# Substitutions in a nanobody against a DUF6922 protein

Our target is a DUF6922 domain-containing protein from the Microgenomates group.

Target sequence: MIPKRLQGVLWSKRVSKLDKKRDAAYIVHQVLAHGGWQDLGWLIRTYGLGRIKRVFLDNPFRGYRPEKLNFAARILLGLKGFDEGKYGQTQLGRSR

Starting nanobody, numbered sequentially along the chain: EVQLVESGGGLVQAGGSLRLSCVASGINANMEFVAWYRQPPGNERDWVATIFRGKTIFADSVKGRFTVSRDNAKNTLYLQMNSLEPEDTATYYCWDMILDIWGQGTLVTVSS

Computed backbone of the complex, before any changes:
């Protein structure tokens, strides 16, 4: 069951119609990219850091601001190398 | 069962310092992912700092004035608050992100 307060982070679909297993890639990326600390707490309790890491790597997502990507990948998930270009929020126009 | 207890709050003049403690009691209280929040009178809880995996991240409003330390032997986190301003007046809470538990809070009042 996904908390209703996450609706502000999970804005592409009603929370009542999301499934934690089927929609894991969407949920993981949206919470990592846009969630606050309480949302991250829920994410970690729900999936575990190991599964979050696997979902993150297996399903690249272009929705991250640079500081959020660095936090999620390197600090939270402990990744040392990954294709950063597949995750940036403004890839088509990004020069910085 | 794990409980978090904050202490160290009190009345202090602007420019002063206080050190808050968050003590975890109970088996399996690891405190690997903990946050400090504060609730000013009549307002919502505001994030102050998060401690996880040996890192500390601070809210901009307290960055440079607050620091965190830990005593693993005592399962205690410390929040050192320096250069306190009246705007720092609030009840301060610690929160374990993994266990989803909050302490009871400790009141800090900063007078002009």
């Amino acid at each position: 069951m996904i908390p209703k307060r996450l609706q502000g982070v999970l804005w592409s679909k009603r929370v009542s119609k999301l499934d934690k297993k089927r929609d894991a890639a969407y949920i993981v990326h949206q919470v990592l990219a846009h969630g606050g600390w309480q949302d991250l707490g829920w994410l970690i309790r729900t999936y575990g850091l190991g599964r979050i890491k696997r979902v993150f790597l297996d399903n690249p997502f272009r929705g991250y601001r640079p500081e959020k990507l660095n936090f999620a990948a390197r600090i939270l998930l402990g990744l040392k190398g990954f294709d950063e270009g597949k995750y940036g929020q403004t890839q088509l126009g990004r020069s910085r | 069962e794990v409980q978090l207890v904050e202490s160290g709050g009190g009345l202090v003049q602007a420019g002063g310092s206080l050190r808050l403690s968050c003590v975890a009691s109970g088996i399996n209280a690891n405190m690997e992912f903990v946050a400090w929040y504060r609730q000013p009178p009549g307002n919502e809880r505001d994030w102050v700092a998060t401690i996880f995996r040996g890192k500390t991240i601070f809210a901009d409003s307290v960055k440079g004035r607050f620091t965190v330390s830990r005593d693993n032997a005592k399962n205690t986190l410390y929040l050192q608050m320096n250069s306190l301003e009246p705007e720092d007046t609030a009840t301060y809470y610690c929160w374990d992100m993994i266990l989803d538990i909050w302490g009871q809070g400790t009141l800090v009042t900063v007078s002009s």

All the structures and effects we discuss are predicted by a model: plausible, but never measured.

## T50Y and D100E

We begin with two nanobody residues: T50 in CDR2 rests against target W37, and D100 in CDR3 forms a salt bridge with target R45. In the T50Y, D100E variant, predicted binding is weaker than in the starting design, which remains our baseline.

Y50 still meets W37, but the binder's W47 and I57 no longer do, suggesting crowding. The longer E100 pairs with target R5 instead, and binder M97 loses its backbone hydrogen bond to R45. Either substitution could be responsible.

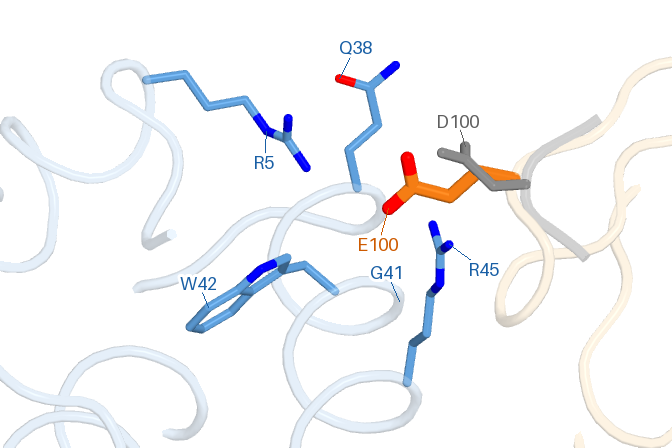
D100E near target R5, W42 and R45, with the old side chain in gray, the new one in orange and target residues in blue. In every panel, a dashed line is a polar contact in that particular model; the discussion ignores those that don't recur across predictions.

## I57T and I98L

I57 in CDR2 lies against target W37 and F71, while I98 in CDR3 touches target I44. Together, I57T and I98L appear to impair binding, so we keep neither.

T57 only grazes W37, L98 only grazes I44 and R45, and binder M97 loses target L40. Small, polar threonine is probably a poor partner for two aromatic rings, though leucine's different branching may also cost something.

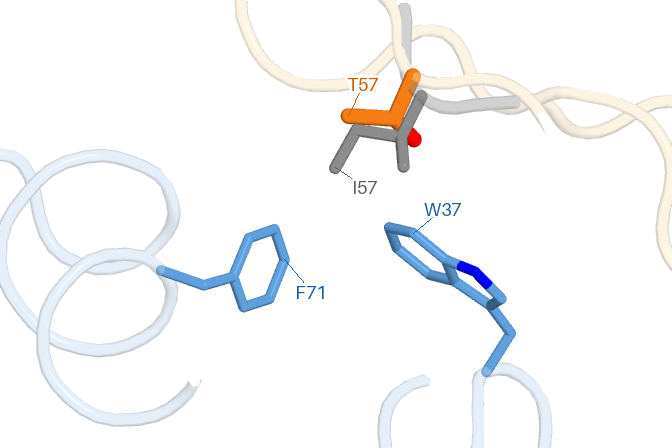
I57T beside target W37 and F71.

## F52Y and M97L

F52 in CDR2 touches target W37, F71 and I75. M97 in CDR3 touches target W37, L40 and G41, and its backbone hydrogen-bonds to R45. When F52Y and M97L are applied, contact with the target should strengthen. This is our new baseline.

Y52 settles against I75 and L76 and hydrogen-bonds to the L76 backbone, presumably through its added hydroxyl. L97 retains W37, G41 and the bond to R45, and binder F33 gains W37 and L76. The fit seems snugger, but we cannot divide the credit.

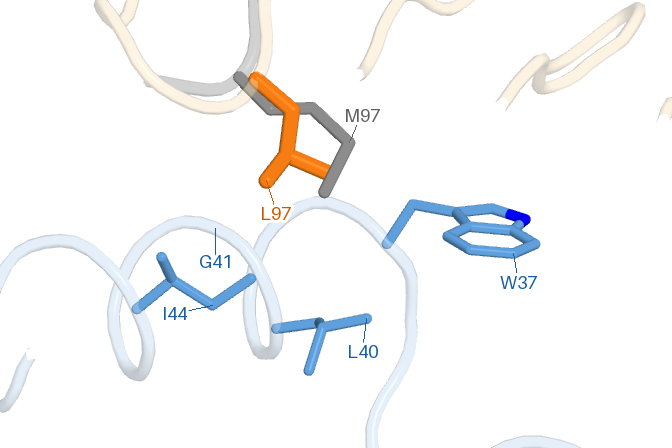
M97L among target W37, L40, G41 and I44.

## L97P

Now we replace that leucine, which sits against target W37 and G41 with its backbone bonded to R45. In the L97P variant, the modelled bond with the target is far weaker than in the baseline. Leucine stays.

P97 merely brushes the target, the hydrogen bond disappears, and binder D100 loses its salt bridge to R45. Proline's ring restricts the backbone, so it likely distorts this stretch of CDR3.

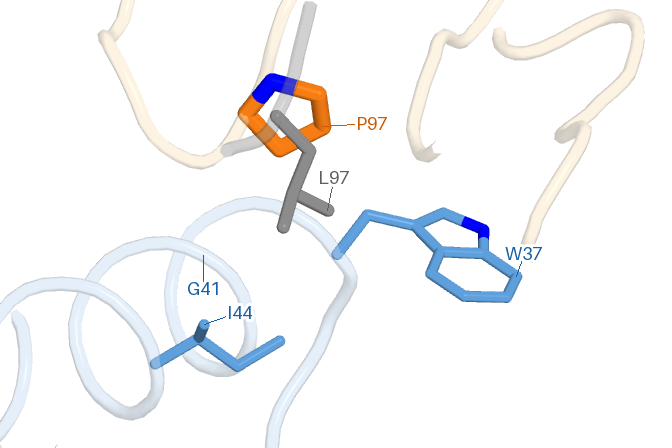
L97P near target W37, G41 and I44.

## K55Y

K55 in CDR2 makes only a glancing contact with target I75. K55Y appears to improve binding, and we carry it forward.

Y55 lies against both F71 and I75, although binder I57 gives up F71. With just one substitution, we can credit the tyrosine. A broad, uncharged ring probably covers this hydrophobic patch better than a flexible, charged lysine.

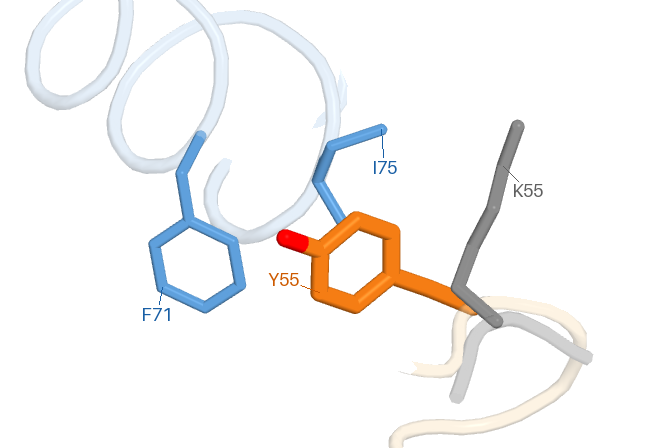
K55Y beside target F71 and I75.

## Y55L and I57R

Here we change both Y55, on target F71 and I75, and I57, on target W37. When Y55L and I57R are applied, contact with the target should weaken sharply. The baseline stands.

L55 reaches only I75, and R57 stays on W37. Elsewhere, binder F33, W95 and L97 each lose a contact. Removing a ring while bringing a charge to a nonpolar surface may loosen the whole interface.

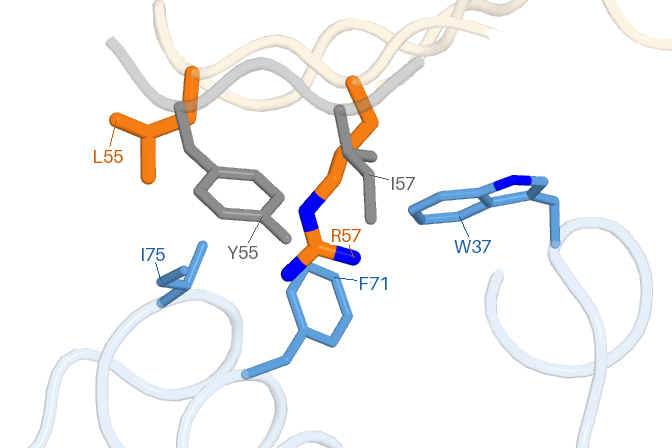
Y55L and I57R with target W37, F71 and I75.

## I98F and D100Y

Back in CDR3, I98 touches target I44 and D100 pairs with target R45. In the I98F, D100Y variant, binding is predicted to be weaker than in the baseline, so both are dropped.

The rings do find partners: F98 meets I44 and L49, and Y100 meets G41, W42 and R45. But the salt bridge is gone, along with the hydrogen bonds from binder Y52 and L97. The added surface apparently fails to repay those polar interactions.

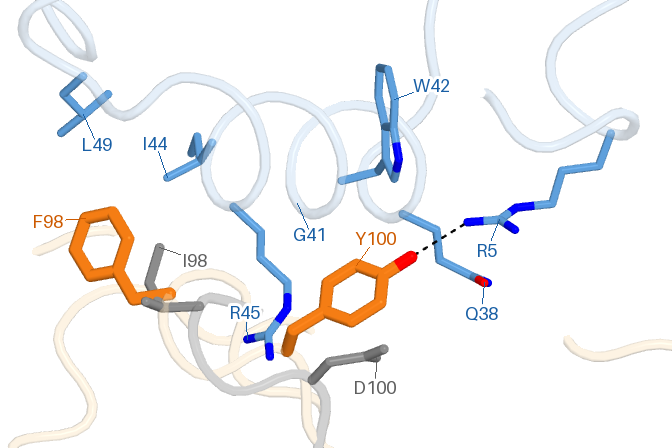
I98F and D100Y with target residues including G41, W42, I44, R45 and L49.

## Y52S and I98M

Y52 lies against target I75 and L76 and bonds to the L76 backbone, while I98 rests on target I44. Y52S with I98M appears to impair binding severely, and we discard the pair.

The model finds no reliable binding arrangement, so there are no new contacts to read. Serine is much too short to replace tyrosine, which makes it our suspect, but methionine is not tested alone.

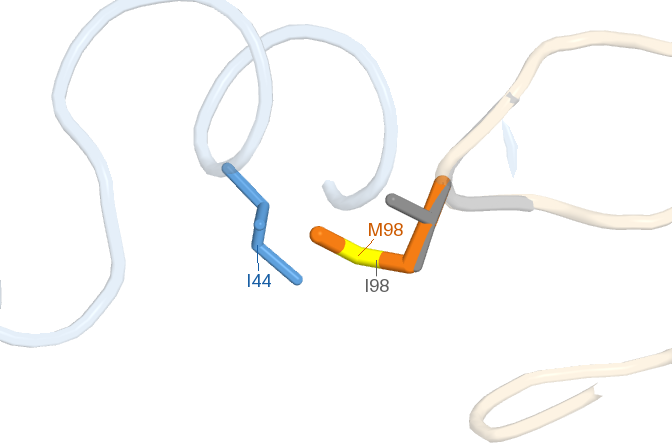
I98M near target I44, with the variant overlaid on the earlier design's pose.

## F33A

F33 in CDR1 touches four target residues: W37, L40, I44 and L76. When F33A is applied, the predicted hold on the target should persist about unchanged. We stay with phenylalanine.

A33 makes no consistent contact, and the binder's Y55 and I98 lose F71 and I44, respectively. However, binder Y52 gains target W37, binder Y37 reaches target Q38, and binder R53 hydrogen-bonds to the L76 backbone. These adjustments may compensate, so a residue with many contacts need not be indispensable.

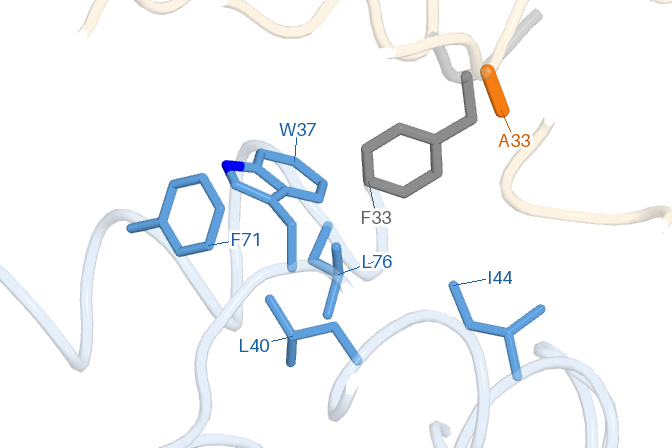
F33A amid target W37, L40, I44, F71 and L76.

## Y52G

This step removes the side chain of Y52, the partner of target I75 and L76. In the Y52G variant, the computed bond with the target is much weaker than in the baseline. Tyrosine stays.

G52 has no lasting contact, and binder F33 loses W37, L40 and I44. The ring at 52 seems both to grip the target and to support its neighbor, and glycine may also make CDR2 too flexible.

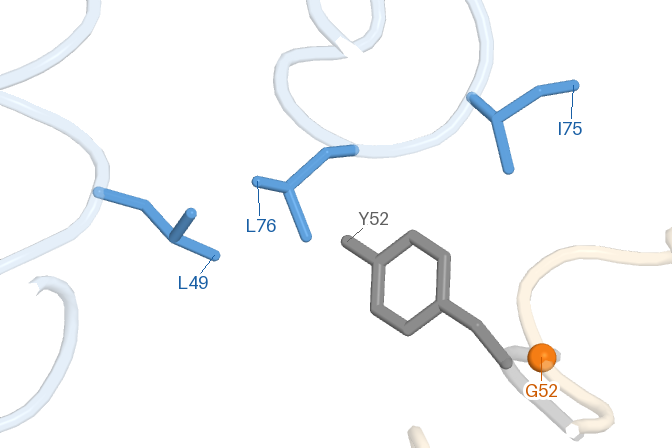
Y52G near target L49, I75 and L76.

## F33V and Y55R

We return to F33, on target W37, L40, I44 and L76, and to Y55, on target F71 and I75. F33V with Y55R appears to impair binding badly, leaving the baseline as it is.

The model cannot place this binder with confidence. Since alanine is tolerated at 33, suspicion falls on the arginine, although branched valine could cause trouble of its own.

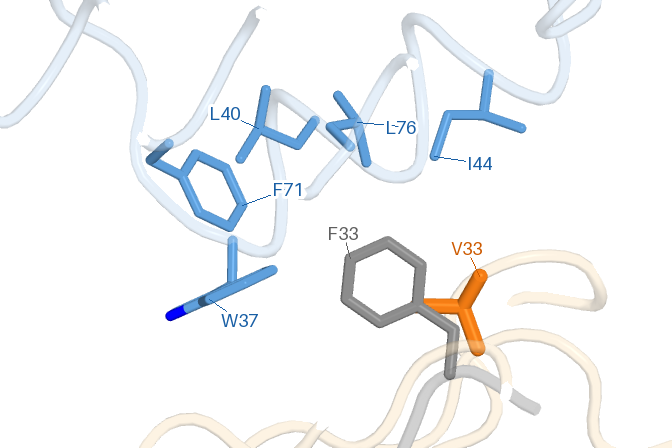
F33V amid target W37, L40, I44, F71 and L76.

## G54E and L99T

Neither G54 in CDR2 nor L99 in CDR3 touches the target consistently. When G54E and L99T are applied, binding is expected to strengthen. Both join the baseline.

E54 still has no regular partner, and T99 just skims target R45, so the contacts do not explain the gain. Loop shape or overall charge might contribute, but that is conjecture.

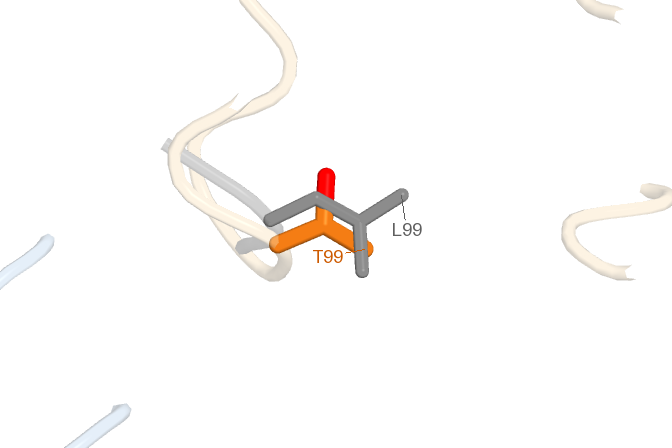
L99T, with no target residue close enough to be drawn.

## Y55R

Now arginine alone replaces Y55, which covers target F71 and I75. In the Y55R variant, predicted binding is far weaker than in the baseline, and we retain tyrosine.

R55 keeps I75 but not F71. Binder I57 picks up F71, while binder L97 loses target G41. As with the original lysine, a long, positively charged side chain seems ill suited to this patch.

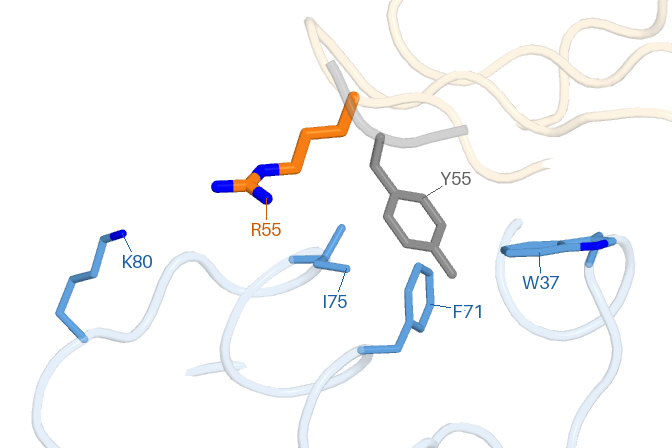
Y55R with target W37, F71, I75 and K80.

## T50W

In the current baseline, T50 both touches target W37 and hydrogen-bonds to it. T50W appears to impair binding drastically, so threonine remains.

No dependable pose emerges. Tryptophan lacks the hydroxyl and is probably too bulky for the space beside W37, which fits the crowding we suspected with T50Y.

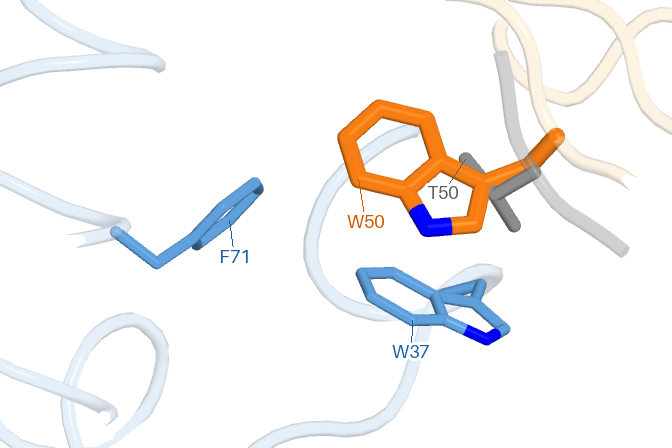
T50W beside target W37 and F71.

## V34N and I57F

V34 in CDR1 has no stable contact with the target, and I57 touches only target W37. When V34N and I57F are applied, contact with the target should strengthen. We adopt both.

N34 stays out of contact, while F57 spans W37 and F71. Binder Y55 releases F71, and binder I98 releases I44. A ring between two target aromatics is an appealing explanation, but we cannot exclude an indirect effect of N34.

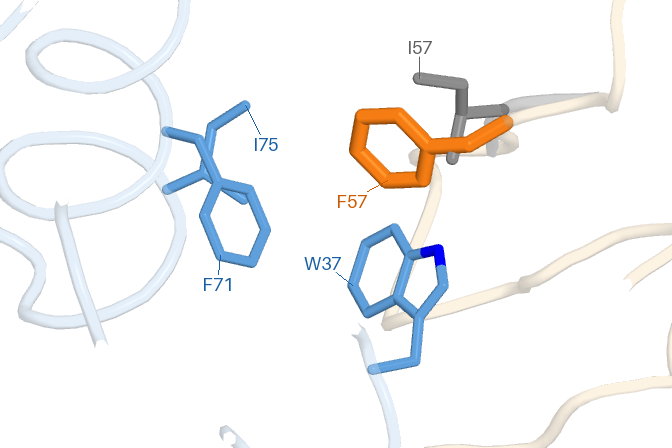
I57F with target W37, F71 and I75.

## F33T and Y52P

F33 lies against target W37, L40, I44 and L76, and Y52 against target I75 and L76. In the F33T, Y52P variant, the modelled bond with the target is far weaker than in the baseline. Neither is kept.

The model offers no trustworthy arrangement. Two rings vanish at once, and proline may bend CDR2. Given the contrast between F33A and Y52G, position 52 is the likelier cause.

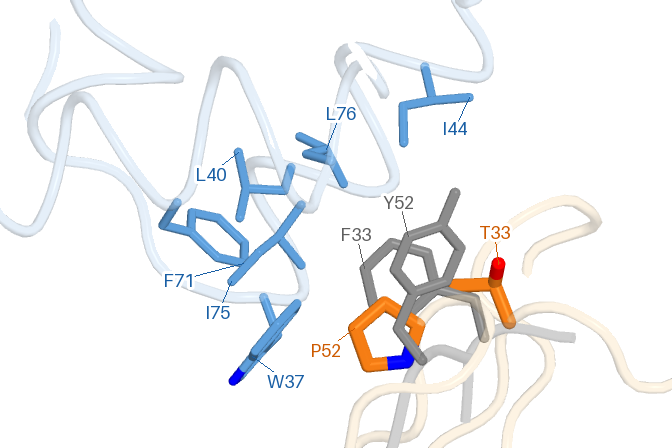
F33T and Y52P with target W37, L40, I44, F71, I75 and L76.

## L97N

L97 rests on target W37 and G41, with its backbone bonded to R45. L97N appears to impair binding, so we keep leucine.

N97 preserves G41 and the backbone bond, and even adds a second hydrogen bond to R45. Yet both it and binder W95 lose W37. Nonpolar contact with that tryptophan seems worth more than the extra bond.

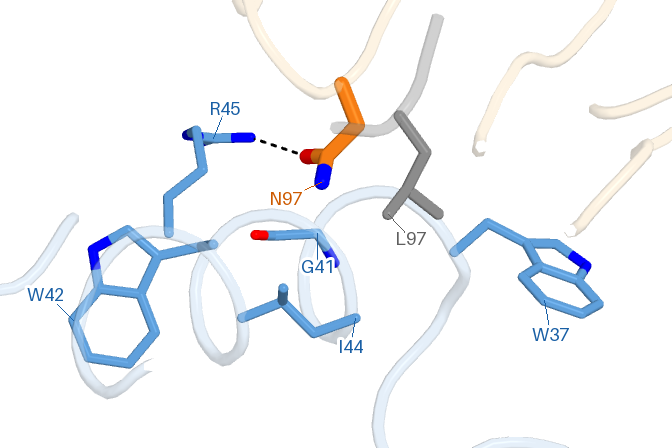
L97N among target W37, G41, W42, I44 and R45.

## T50S and Y55E

T50 touches and hydrogen-bonds to target W37, while Y55 lies on target I75. When T50S and Y55E are applied, contact with the target should weaken. The baseline holds.

S50 and E55 keep those partners, and binder F57 gains I75, but the hydrogen bond to W37 is lost. Threonine's methyl may help orient its hydroxyl, and glutamate puts a charge beside hydrophobic I75. Either could account for the decline.

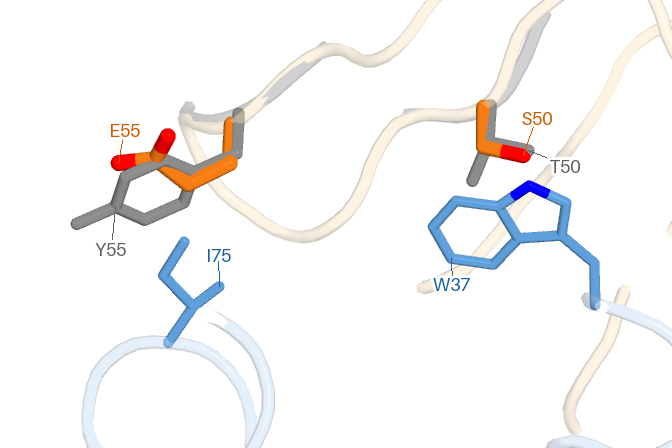
T50S and Y55E with target W37 and I75.

## What this target wants from a binder

Our best design carries V34N, F52Y, G54E, K55Y, I57F, M97L and L99T. It has a confidently modelled interface and is predicted to bind far better than the start.

Final sequence: EVQLVESGGGLVQAGGSLRLSCVASGINANMEFNAWYRQPPGNERDWVATIYREYTFFADSVKGRFTVSRDNAKNTLYLQMNSLEPEDTATYYCWDLITDIWGQGTLVTVSS

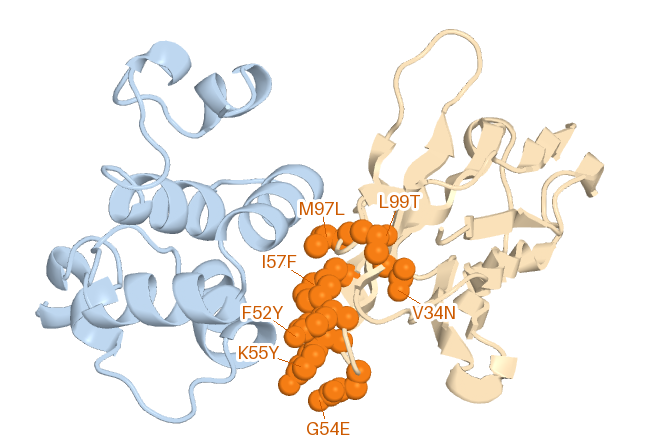
The final complex, with the target in pale blue, the binder in pale orange and side chains that differ from the start as orange spheres.

The predictions favor a largely nonpolar grip on the target's helices, centered on W37. The binder surrounds that tryptophan with F33, W47, T50, F57, W95 and L97. Position 50 does best with small, hydrogen-bonding threonine, and position 97 with a hydrophobic side chain such as leucine. The ring at 33 can give way to alanine at little predicted cost.

Over target F71, I75 and L76, the predictions favor aromatics at binder positions 52, 55 and 57. Target R45 supplies the polar anchor, pairing with binder D100 and the backbone of L97. N34, E54 and T99 arrive in favorable pairs, but their individual value is unknown.

The predictions argue against bulk at 50, loss of the ring at 52, charge at 55, and proline or asparagine at 97. With less certainty, since those substitutions come in pairs, they also disfavor polar residues at 57 and replacing the aspartate at 100.